Minibinder variants against a Vibrio RNase H type-1 domain-containing protein

The target was an RNase H type-1 domain-containing protein from Vibrio, with this sequence: MAVSHRNYYLAITNGSIVPVKTIDEAKLLAHGKPGGLTKGFDSYDDAVAAIPAIRAEIKRRLSKKKVKRNRRDKYQQKENFSHLKSFLPEYQSAKNKLVLTCYFGGKNADSTITGSDGKCEVVTLTTGATAKLKYLELAQAAIQYAENAINGGVDSVEVWGIDCSVLVTLNEWAPRYRERGWVNSFGKPVANREVIEPMLALYEKLGDKVKLNTGEQPVDNDAPF

The starting minibinder, and first incumbent, had this sequence: SREDRYRAEMEDIIDAFFNGKISKAEFKRRMEAVIARARRANGDREAMDALEEWLNDLMDLIDNPESDMKEFHIFAKELLKEAIEILKNA

Predicted starting complex, target first:
């Protein structure tokens, strides 16, 4: 029954550090989000004073990343702290940058895109589709979100939580499929072309204004905070 | 040879999947592990990229409900010989 209670909490989610008064509010903002954490404090001044230390710890953890050695490791970040870069001032110093984080909800939960602008969008995925198609659909929604933001005046968009198979598809396989007339290495029509082809075109149109990154849930719930 | 060892391992994984002894997810995981080991041994980048594309395309065909699994069993092993030749020339 006894629960530790504090007067203030920091909810840490998607490049934001948000002070709230209750643990329930902090959990609502942070729980189930990639990189979401909560920390309790006895006073508002203590919570505010902790923000620089929290950012310093994130920077320290990012500096300990292992060297990637193969193509899959290059796209699949085994270091679970890459999504925390958005909490550092140097990643927020770009004028008018938006950070998006995708969450793949799977069978039993909604898939979402949350932004450093504080918005959360629910993404409807095709019922009964393979996991691969659902990953493609979620990425397509995130890239479309990025285009809309860029058209609205955002200078660049950084997207996290993209499955590594989508990154390999967009950066390597899909351009080769297009060169071959959308046939695969077995001479068969490329699966999911109707999603991949327009997504590739948009991805290429946006160019350097959009960066796509993988992000996996931390294996350790005590990540930097 | 090392390439012959990779071929034999991949052939065993192909046979295990198409004979119903391992799941589709386990097939993908084991094939990716072989490719990762081959890449870490400083295999030619283009050859390794081609092998990864080959595996992705194979998984897509496996996922197609209209696929004839007996026909694909034969195709997968025949196309593996080509993929291994790429590794030998790397």
């Amino acid at each position: 029954m006894a629960v530790s209670h504090r007067n203030y909490y920091l909810a840490i989610t998607n490049g934001s550090i948000v002070p709230v008064k209750t643990i329930d509010e902090a959990k609502l903002l942070a729980h189930g989000k990639p990189g979401g954490l909560t920390k309790g404090f006895d006073s508002y001044d203590d919570a505010v004073a902790a923000i620089p230390a929290i950012r310093a710890e994130i920077k320290r953890r990012l500096s300990k990343k292992k060297v990637k050695r193969n193509r899959r490791d290059k796209y699949q970040q085994k270091e679970n702290f890459s999504h925390l870069k958005s909490f550092l001032p140097e990643y927020q110093s770009a004028k008018n940058k938006l950070v998006l984080t995708c969450y793949f909800g799977g069978k039993n939960a909604d898939s979402t895109i949350t932004g450093s602008d504080g918005k959360c969008e629910v993404v409807t995925l095709t019922t009964g589709a393979t996991a691969k198609l659902k990953y493609l659909e979620l990425a397509q929604a995130a890239i479309q979100y990025a285009e809309n933001a860029i058209n609205g005046g955002v200078d660049s968009v950084e997207v996290w939580g993209i499955d590594c198979s989508v990154l390999v598809t967009l950066n390597e396989w899909a351009p080769r499929y297009r060169e071959r007339g959308w046939v695969n290495s077995f001479g068969k029509p490329v699966a999911n072309r109707e999603v991949i082809e327009p997504m590739l075109a948009l991805y290429e149109k946006l160019g350097d204004k959009v960066k796509l990154n993988t992000g996996e849930q931390p294996v350790d719930n005590d990540a930097p905070f | 040879s090392r390439e012959d060892r990779y071929r034999a391992e991949m052939e065993d994984i192909i046979d295990a999947f198409f004979n119903g002894k391992i799941s589709k997810a386990e097939f993908k995981r084991r094939m990716e592990a072989v490719i990762a080991r081959a890449r870490r041994a400083n295999g030619d980048r283009e050859a390794m990229d081609a092998l990864e594309e080959w595996l992705n395309d194979l998984m897509d065909l496996i996922d197609n409900p209209e696929s004839d699994m007996k026909e694909f069993h034969i195709f997968a092993k025949e196309l593996l010989k080509e993929a291994i030749e790429i590794l030998k020339n790397a």

All structures and outcomes here are computed predictions, plausible but unconfirmed by measurement.

The first design, with phenylalanine in place of Arg40 in binder helix 2, scored about level with the incumbent. The arginine had no consistent partner. The ring lay against target Val67, and binder Glu52 gained a hydrogen bond to the backbone of target Arg71, but these brought no evident benefit and the swap was set aside.

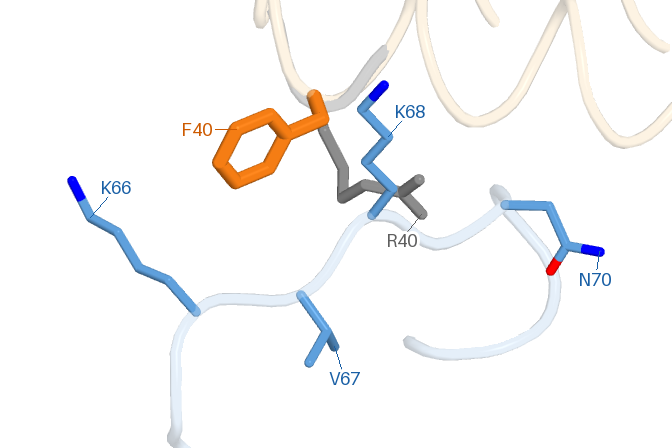
Phenylalanine (orange) in place of Arg40 (gray), with target Lys66, Val67, Lys68 and Asn70 (blue). Dashes in these pictures mark polar contacts in a single prediction; the description keeps to bonds found in a majority of the models.

Tyrosine in place of Arg45 and valine in place of Glu53, both in helix 3, were predicted to impair binding severely. Binder Arg45 had no stable contact, but Glu53 had formed salt bridges with target Arg176 and Arg180 while resting against Trp173 and Tyr177. Valine cannot pair with those charges, which may explain why the variant could not be placed reliably.

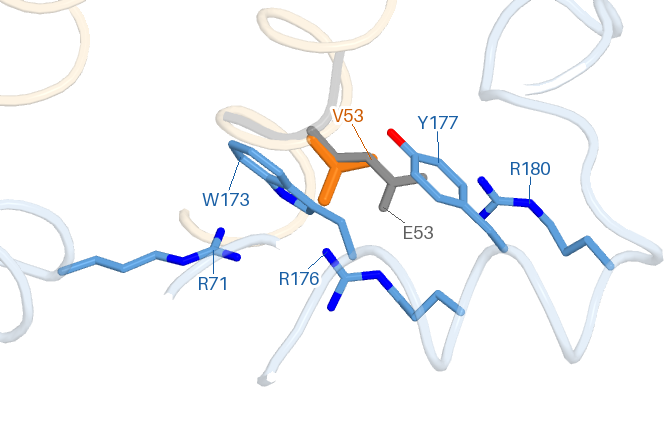
Valine in place of Glu53, overlaid on the incumbent's pose, with target Trp173, Arg176, Tyr177 and Arg180.

With asparagine in place of Glu53 and leucine in place of Asp57, the modelled interface deteriorated sharply. Binder Asp57, in helix 3, had hydrogen-bonded to target Tyr177 and to both the side chain and backbone of Ser185, which a leucine side chain cannot do. With both acids gone, no convincing binding arrangement emerged.

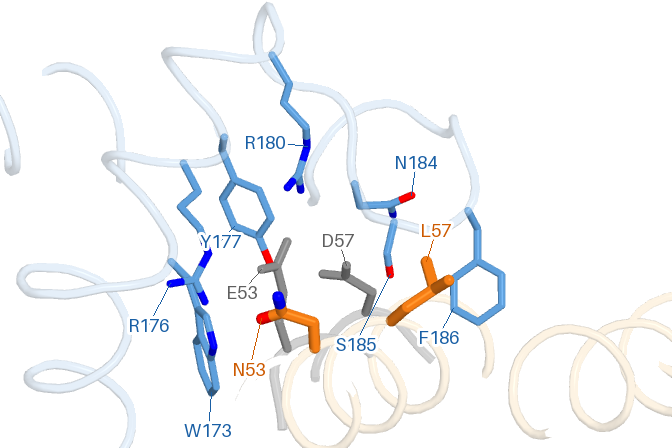
Asparagine and leucine in place of Glu53 and Asp57, overlaid on the incumbent's pose, with target Arg176, Tyr177, Arg180 and Ser185.

A design carrying methionine in place of Glu53 and aspartate in place of Leu58 scored far below the incumbent. Its placement was uncertain. Binder Leu58 had contacted target Phe186, so the pair removed salt bridges and put a charge beside a hydrophobic ring; either could have been costly.

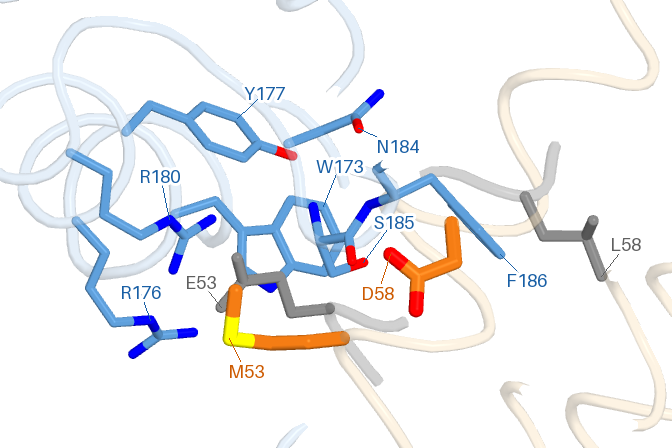
Methionine and aspartate in place of Glu53 and Leu58, overlaid on the incumbent's pose, with target Arg176, Arg180 and Phe186.

Serine in place of Ala36, together with phenylalanine in place of Glu53, was expected to reduce affinity. Binder Ala36, in helix 2, had only grazed target Asn70, making the lost glutamate the likelier cause, though there was no dependable complex to inspect.

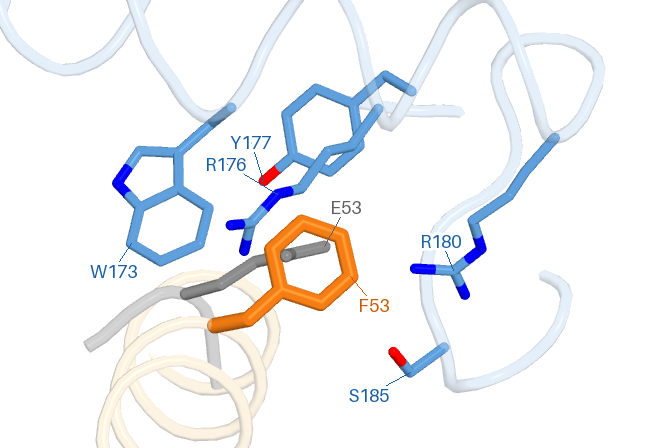
Phenylalanine in place of Glu53, with target Trp173, Arg176, Tyr177 and Arg180.

Tyrosine in place of Asn56, in helix 3, was predicted to diminish binding. The asparagine had hydrogen-bonded to target Lys132 and Tyr177 while lying against Trp173. The variant's position was unresolved, perhaps because a bulky ring could not fit where the compact amide had.

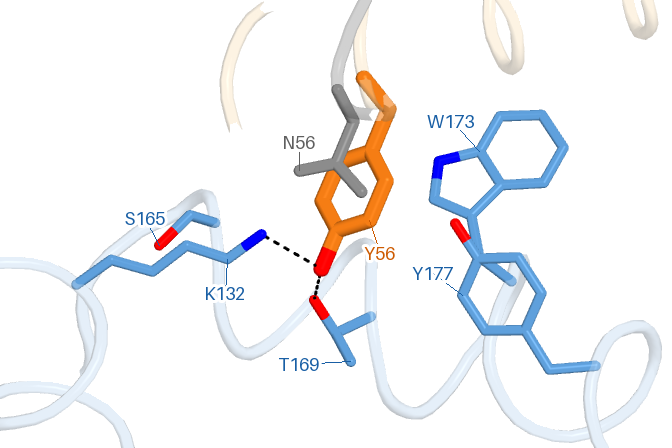
Tyrosine in place of Asn56, with target Lys132, Trp173 and Tyr177.

Serine in place of Asp49 and lysine in place of Leu79 were predicted to boost binding greatly, and this design became the incumbent. The aspartate, in helix 3, had paired with target Arg71 but sat near the like charge of Glu172. Serine instead hydrogen-bonded to target Glu172 and Arg176, and through its backbone to Trp173 and Arg176. Binder Glu52 also let go of target Arg71. In helix 4, lysine leaned on target Phe186 as leucine had. Trading repulsion for hydrogen bonds is a plausible explanation, although neither swap was tested alone.

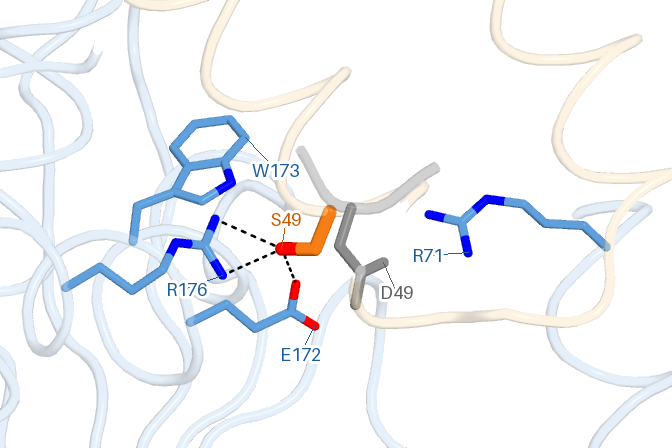
Serine in place of Asp49, with target Arg71, Glu172, Trp173 and Arg176.

Proline in place of Glu46, early in helix 3, left predicted binding essentially unchanged and was not retained. The glutamate had no regular partner, and proline merely brushed target Arg176. New contacts from binder Phe72 to target Phe186 and Lys188 made no apparent difference.

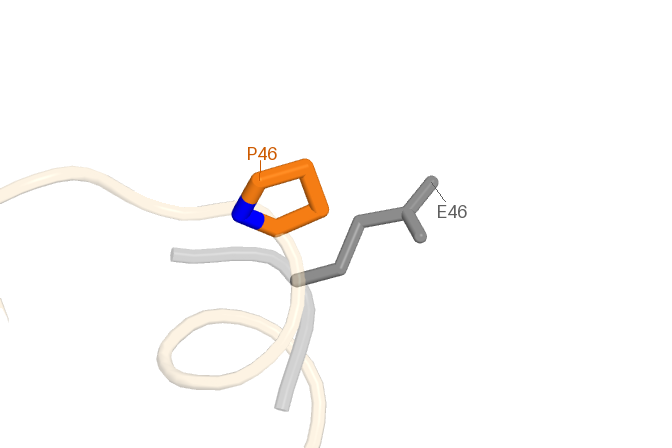
Proline in place of Glu46, with no target residue near enough to draw.

Putting leucine in place of Glu53 and proline in place of Asp57 was expected to reduce affinity drastically. The side chains that had bonded to target Arg176, Arg180, Tyr177 and Ser185 were gone, and no credible docking remained. A proline in the middle of helix 3 may also have distorted it.

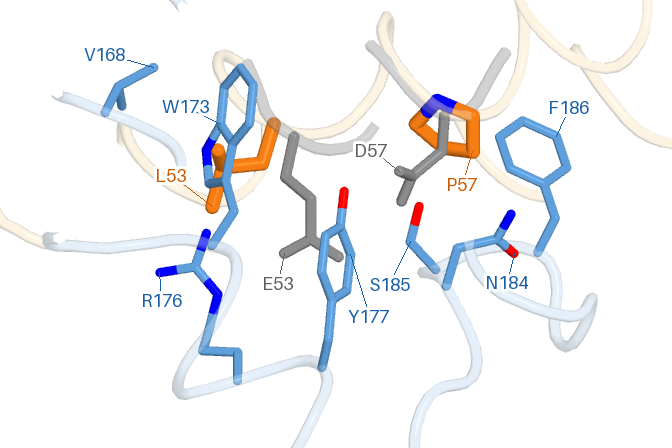
Leucine and proline in place of Glu53 and Asp57, overlaid on the incumbent's pose, with target Arg176, Tyr177 and Ser185.

Arginine in place of Lys79 scored on a par with the incumbent, so lysine stayed. Both long side chains reached target Phe186. Arginine added a hydrogen bond to the backbone of target Ser185, possibly offset by binder Asp57 losing its packing against target Tyr177.

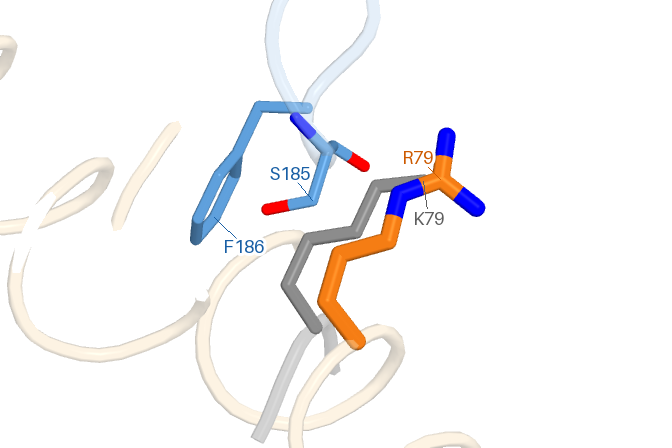
Arginine in place of Lys79, with target Ser185 and Phe186.

With phenylalanine in place of Trp54 and lysine in place of Glu66, the modelled interface held steady, and neither swap was kept. The smaller ring in helix 3 still met target Phe186, suggesting that either aromatic could serve. Binder loop position 66 had no lasting contact with either charge.

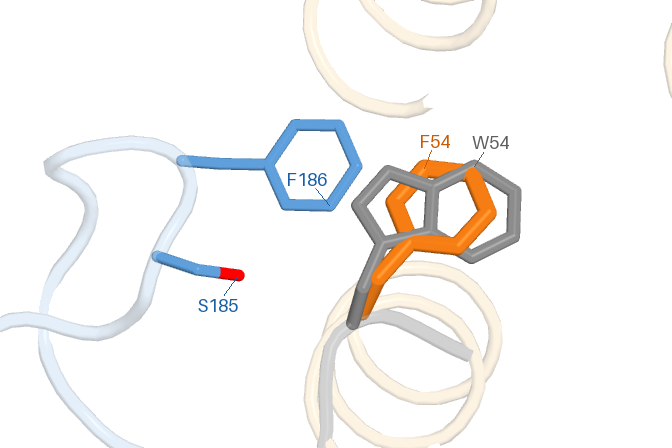
Phenylalanine in place of Trp54, with the earlier binder overlaid on the new pose beside target Ser185 and Phe186.

Tyrosine in place of Ala50, in helix 3, was expected to enhance affinity and joined the incumbent. Alanine had scarcely reached target Arg176, whereas tyrosine packed against it. Aromatic rings pair well with arginine's flat, positively charged end, which probably helped. Binder Phe72 also gained contact with target Phe186 and Lys188.

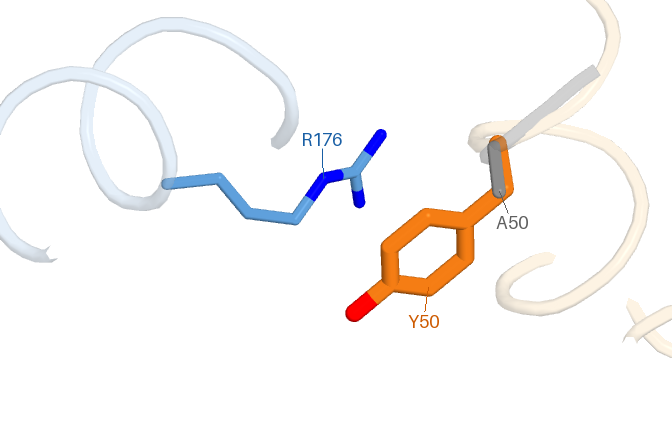
Tyrosine in place of Ala50, with target Arg176.

Asparagine in place of Tyr50, combined with aspartate in place of Asn64, scored far below the new incumbent. Asparagine hardly touched target Arg176, and binder Glu52 lost its packing against target Trp173. Binder loop position 64 had no persistent partner before or after, so the missing ring was the stronger suspect.

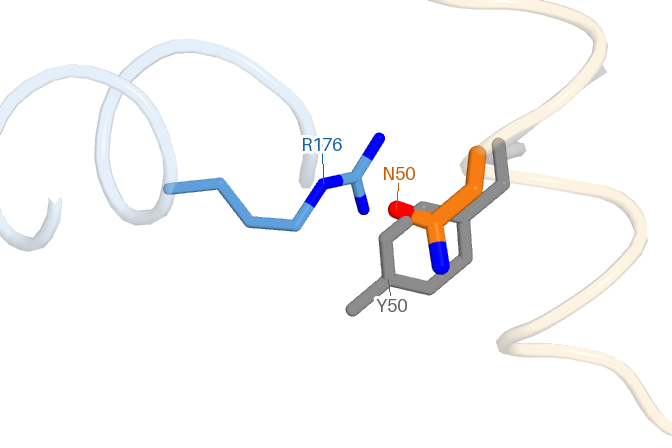
Asparagine in place of Tyr50, with target Arg176.

Proline in place of Arg45 and arginine in place of Lys79 had little effect on predicted binding, and the incumbent stood. Binder Arg45 had by now formed a salt bridge with target Glu172, which proline gave up, while binder position 79 stayed against target Phe186. The bridge appeared dispensable, at least in this pairing.

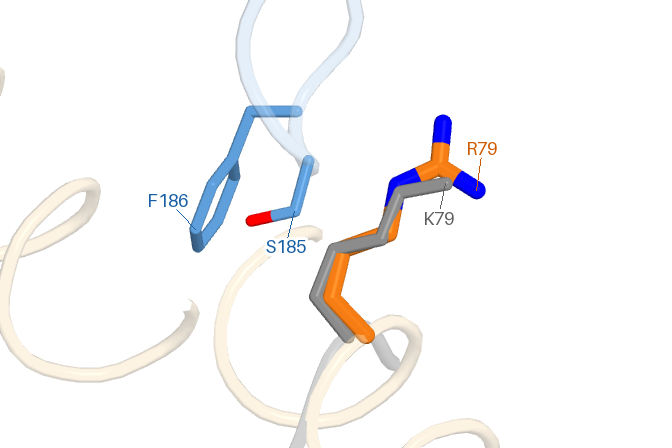
Arginine in place of Lys79, with target Ser185 and Phe186.

Glutamine in place of Glu53 and methionine in place of Asn56 were predicted to impair binding heavily. Glutamine kept the packing against target Trp173 and Tyr177 and hydrogen-bonded to Arg176 and the Trp173 backbone, but lost both salt bridges. Methionine still met target Trp173, without the hydrogen bonds to Lys132 and Tyr177. Preserved packing seemingly could not replace the original polar interactions, though each swap's share was unknown.

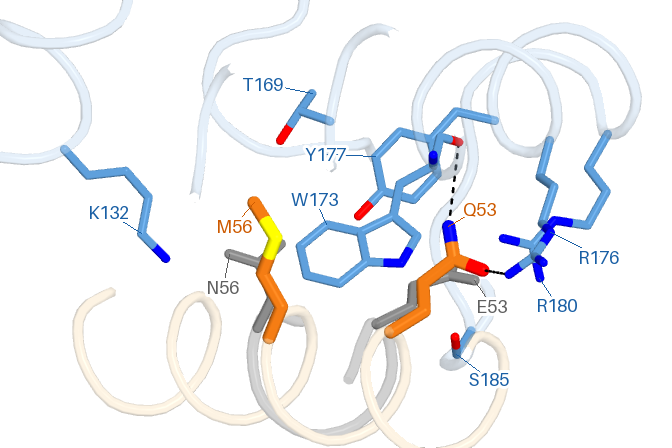
Glutamine and methionine in place of Glu53 and Asn56, with target Lys132, Trp173, Arg176, Tyr177 and Arg180.

With histidine in place of Ser49, the modelled interface deteriorated. Histidine touched target Glu172, Trp173 and Arg176 and kept a hydrogen bond to Arg176, but serine's backbone hydrogen bonds disappeared. Binder Tyr50 also came away from target Arg176, and binder Glu53 from target Tyr177, suggesting that the larger side chain kept the helix from seating closely.

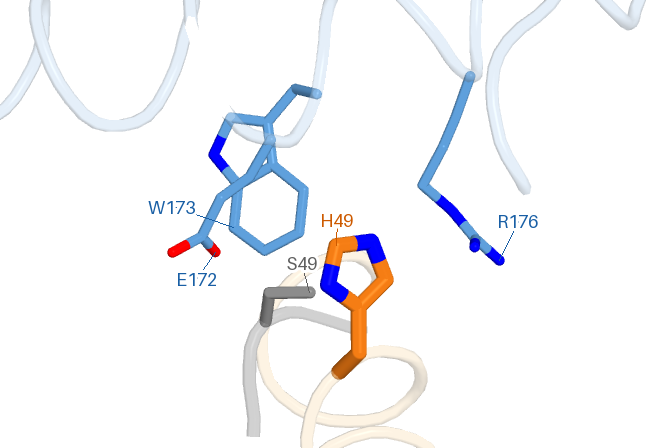
Histidine in place of Ser49, with target Glu172, Trp173 and Arg176.

Lysine in place of Asp12 scored much like the incumbent and was not adopted. Neither residue engaged the target consistently from helix 1, which probably explained the tolerance for a reversed charge.

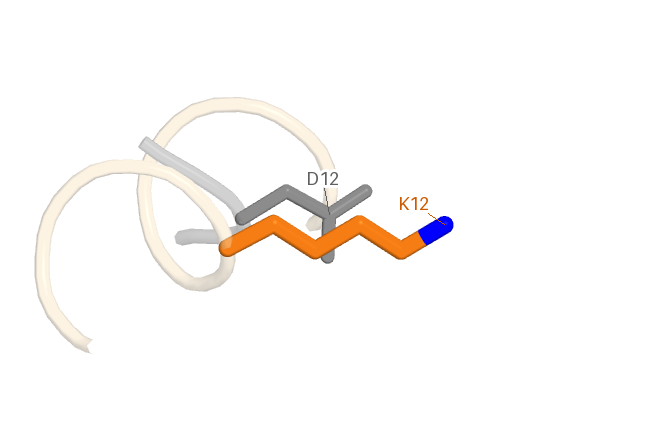
Lysine in place of Asp12, with no target residue near enough to draw.

Asparagine in place of Tyr50, this time alone, was predicted to diminish binding sharply. Contact with target Arg176 became marginal, and binder Ser49 lost its backbone hydrogen bonds to target Trp173 and Arg176. This swap thus sufficed for a large loss, perhaps because the ring had also steadied its neighbour.

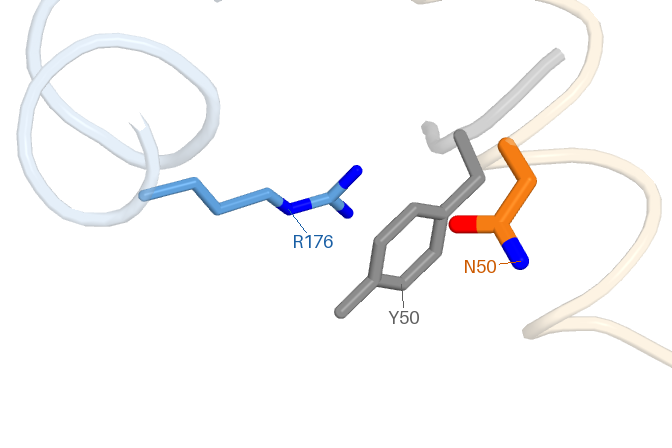
Asparagine in place of Tyr50 as a single swap, with target Arg176.

The best design overall carried serine in place of Asp49, tyrosine in place of Ala50 and lysine in place of Leu79. It scored far above the start, with a confidently modelled interface, and had this sequence: SREDRYRAEMEDIIDAFFNGKISKAEFKRRMEAVIARARRANGDREAMSYLEEWLNDLMDLIDNPESDMKEFHIFAKEKLKEAIEILKNA

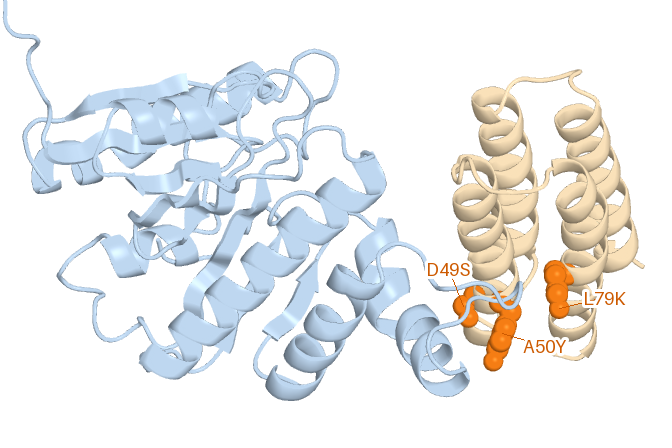
The whole final complex, with the target pale blue, the binder pale orange and side chains that differ from the start as orange spheres.

The predictions favored an interface carried by binder helix 3, with a small, neutral hydrogen-bonding residue at 49 beside target Glu172 and an aromatic ring at 50 against target Arg176. They also favored keeping the binder's polar set: Glu53 for target Arg176 and Arg180, Asn56 for target Lys132 and Tyr177, and Asp57 for target Tyr177 and Ser185. The two acids were only ever changed in double swaps, so their individual importance was inferred. Binder Asp60 paired with target Lys132 but was never varied.

Around target Phe186, the favored design offered aromatic or long aliphatic surfaces from binder Trp54, Leu58, Leu61, Phe72, Phe75 and Lys79, with phenylalanine tolerated at 54 and arginine at 79. The predictions argued against histidine at binder position 49, asparagine at 50 and tyrosine at 56 and, on the evidence of paired swaps, against an acid at 49 or 58 or the loss of one at 53 or 57.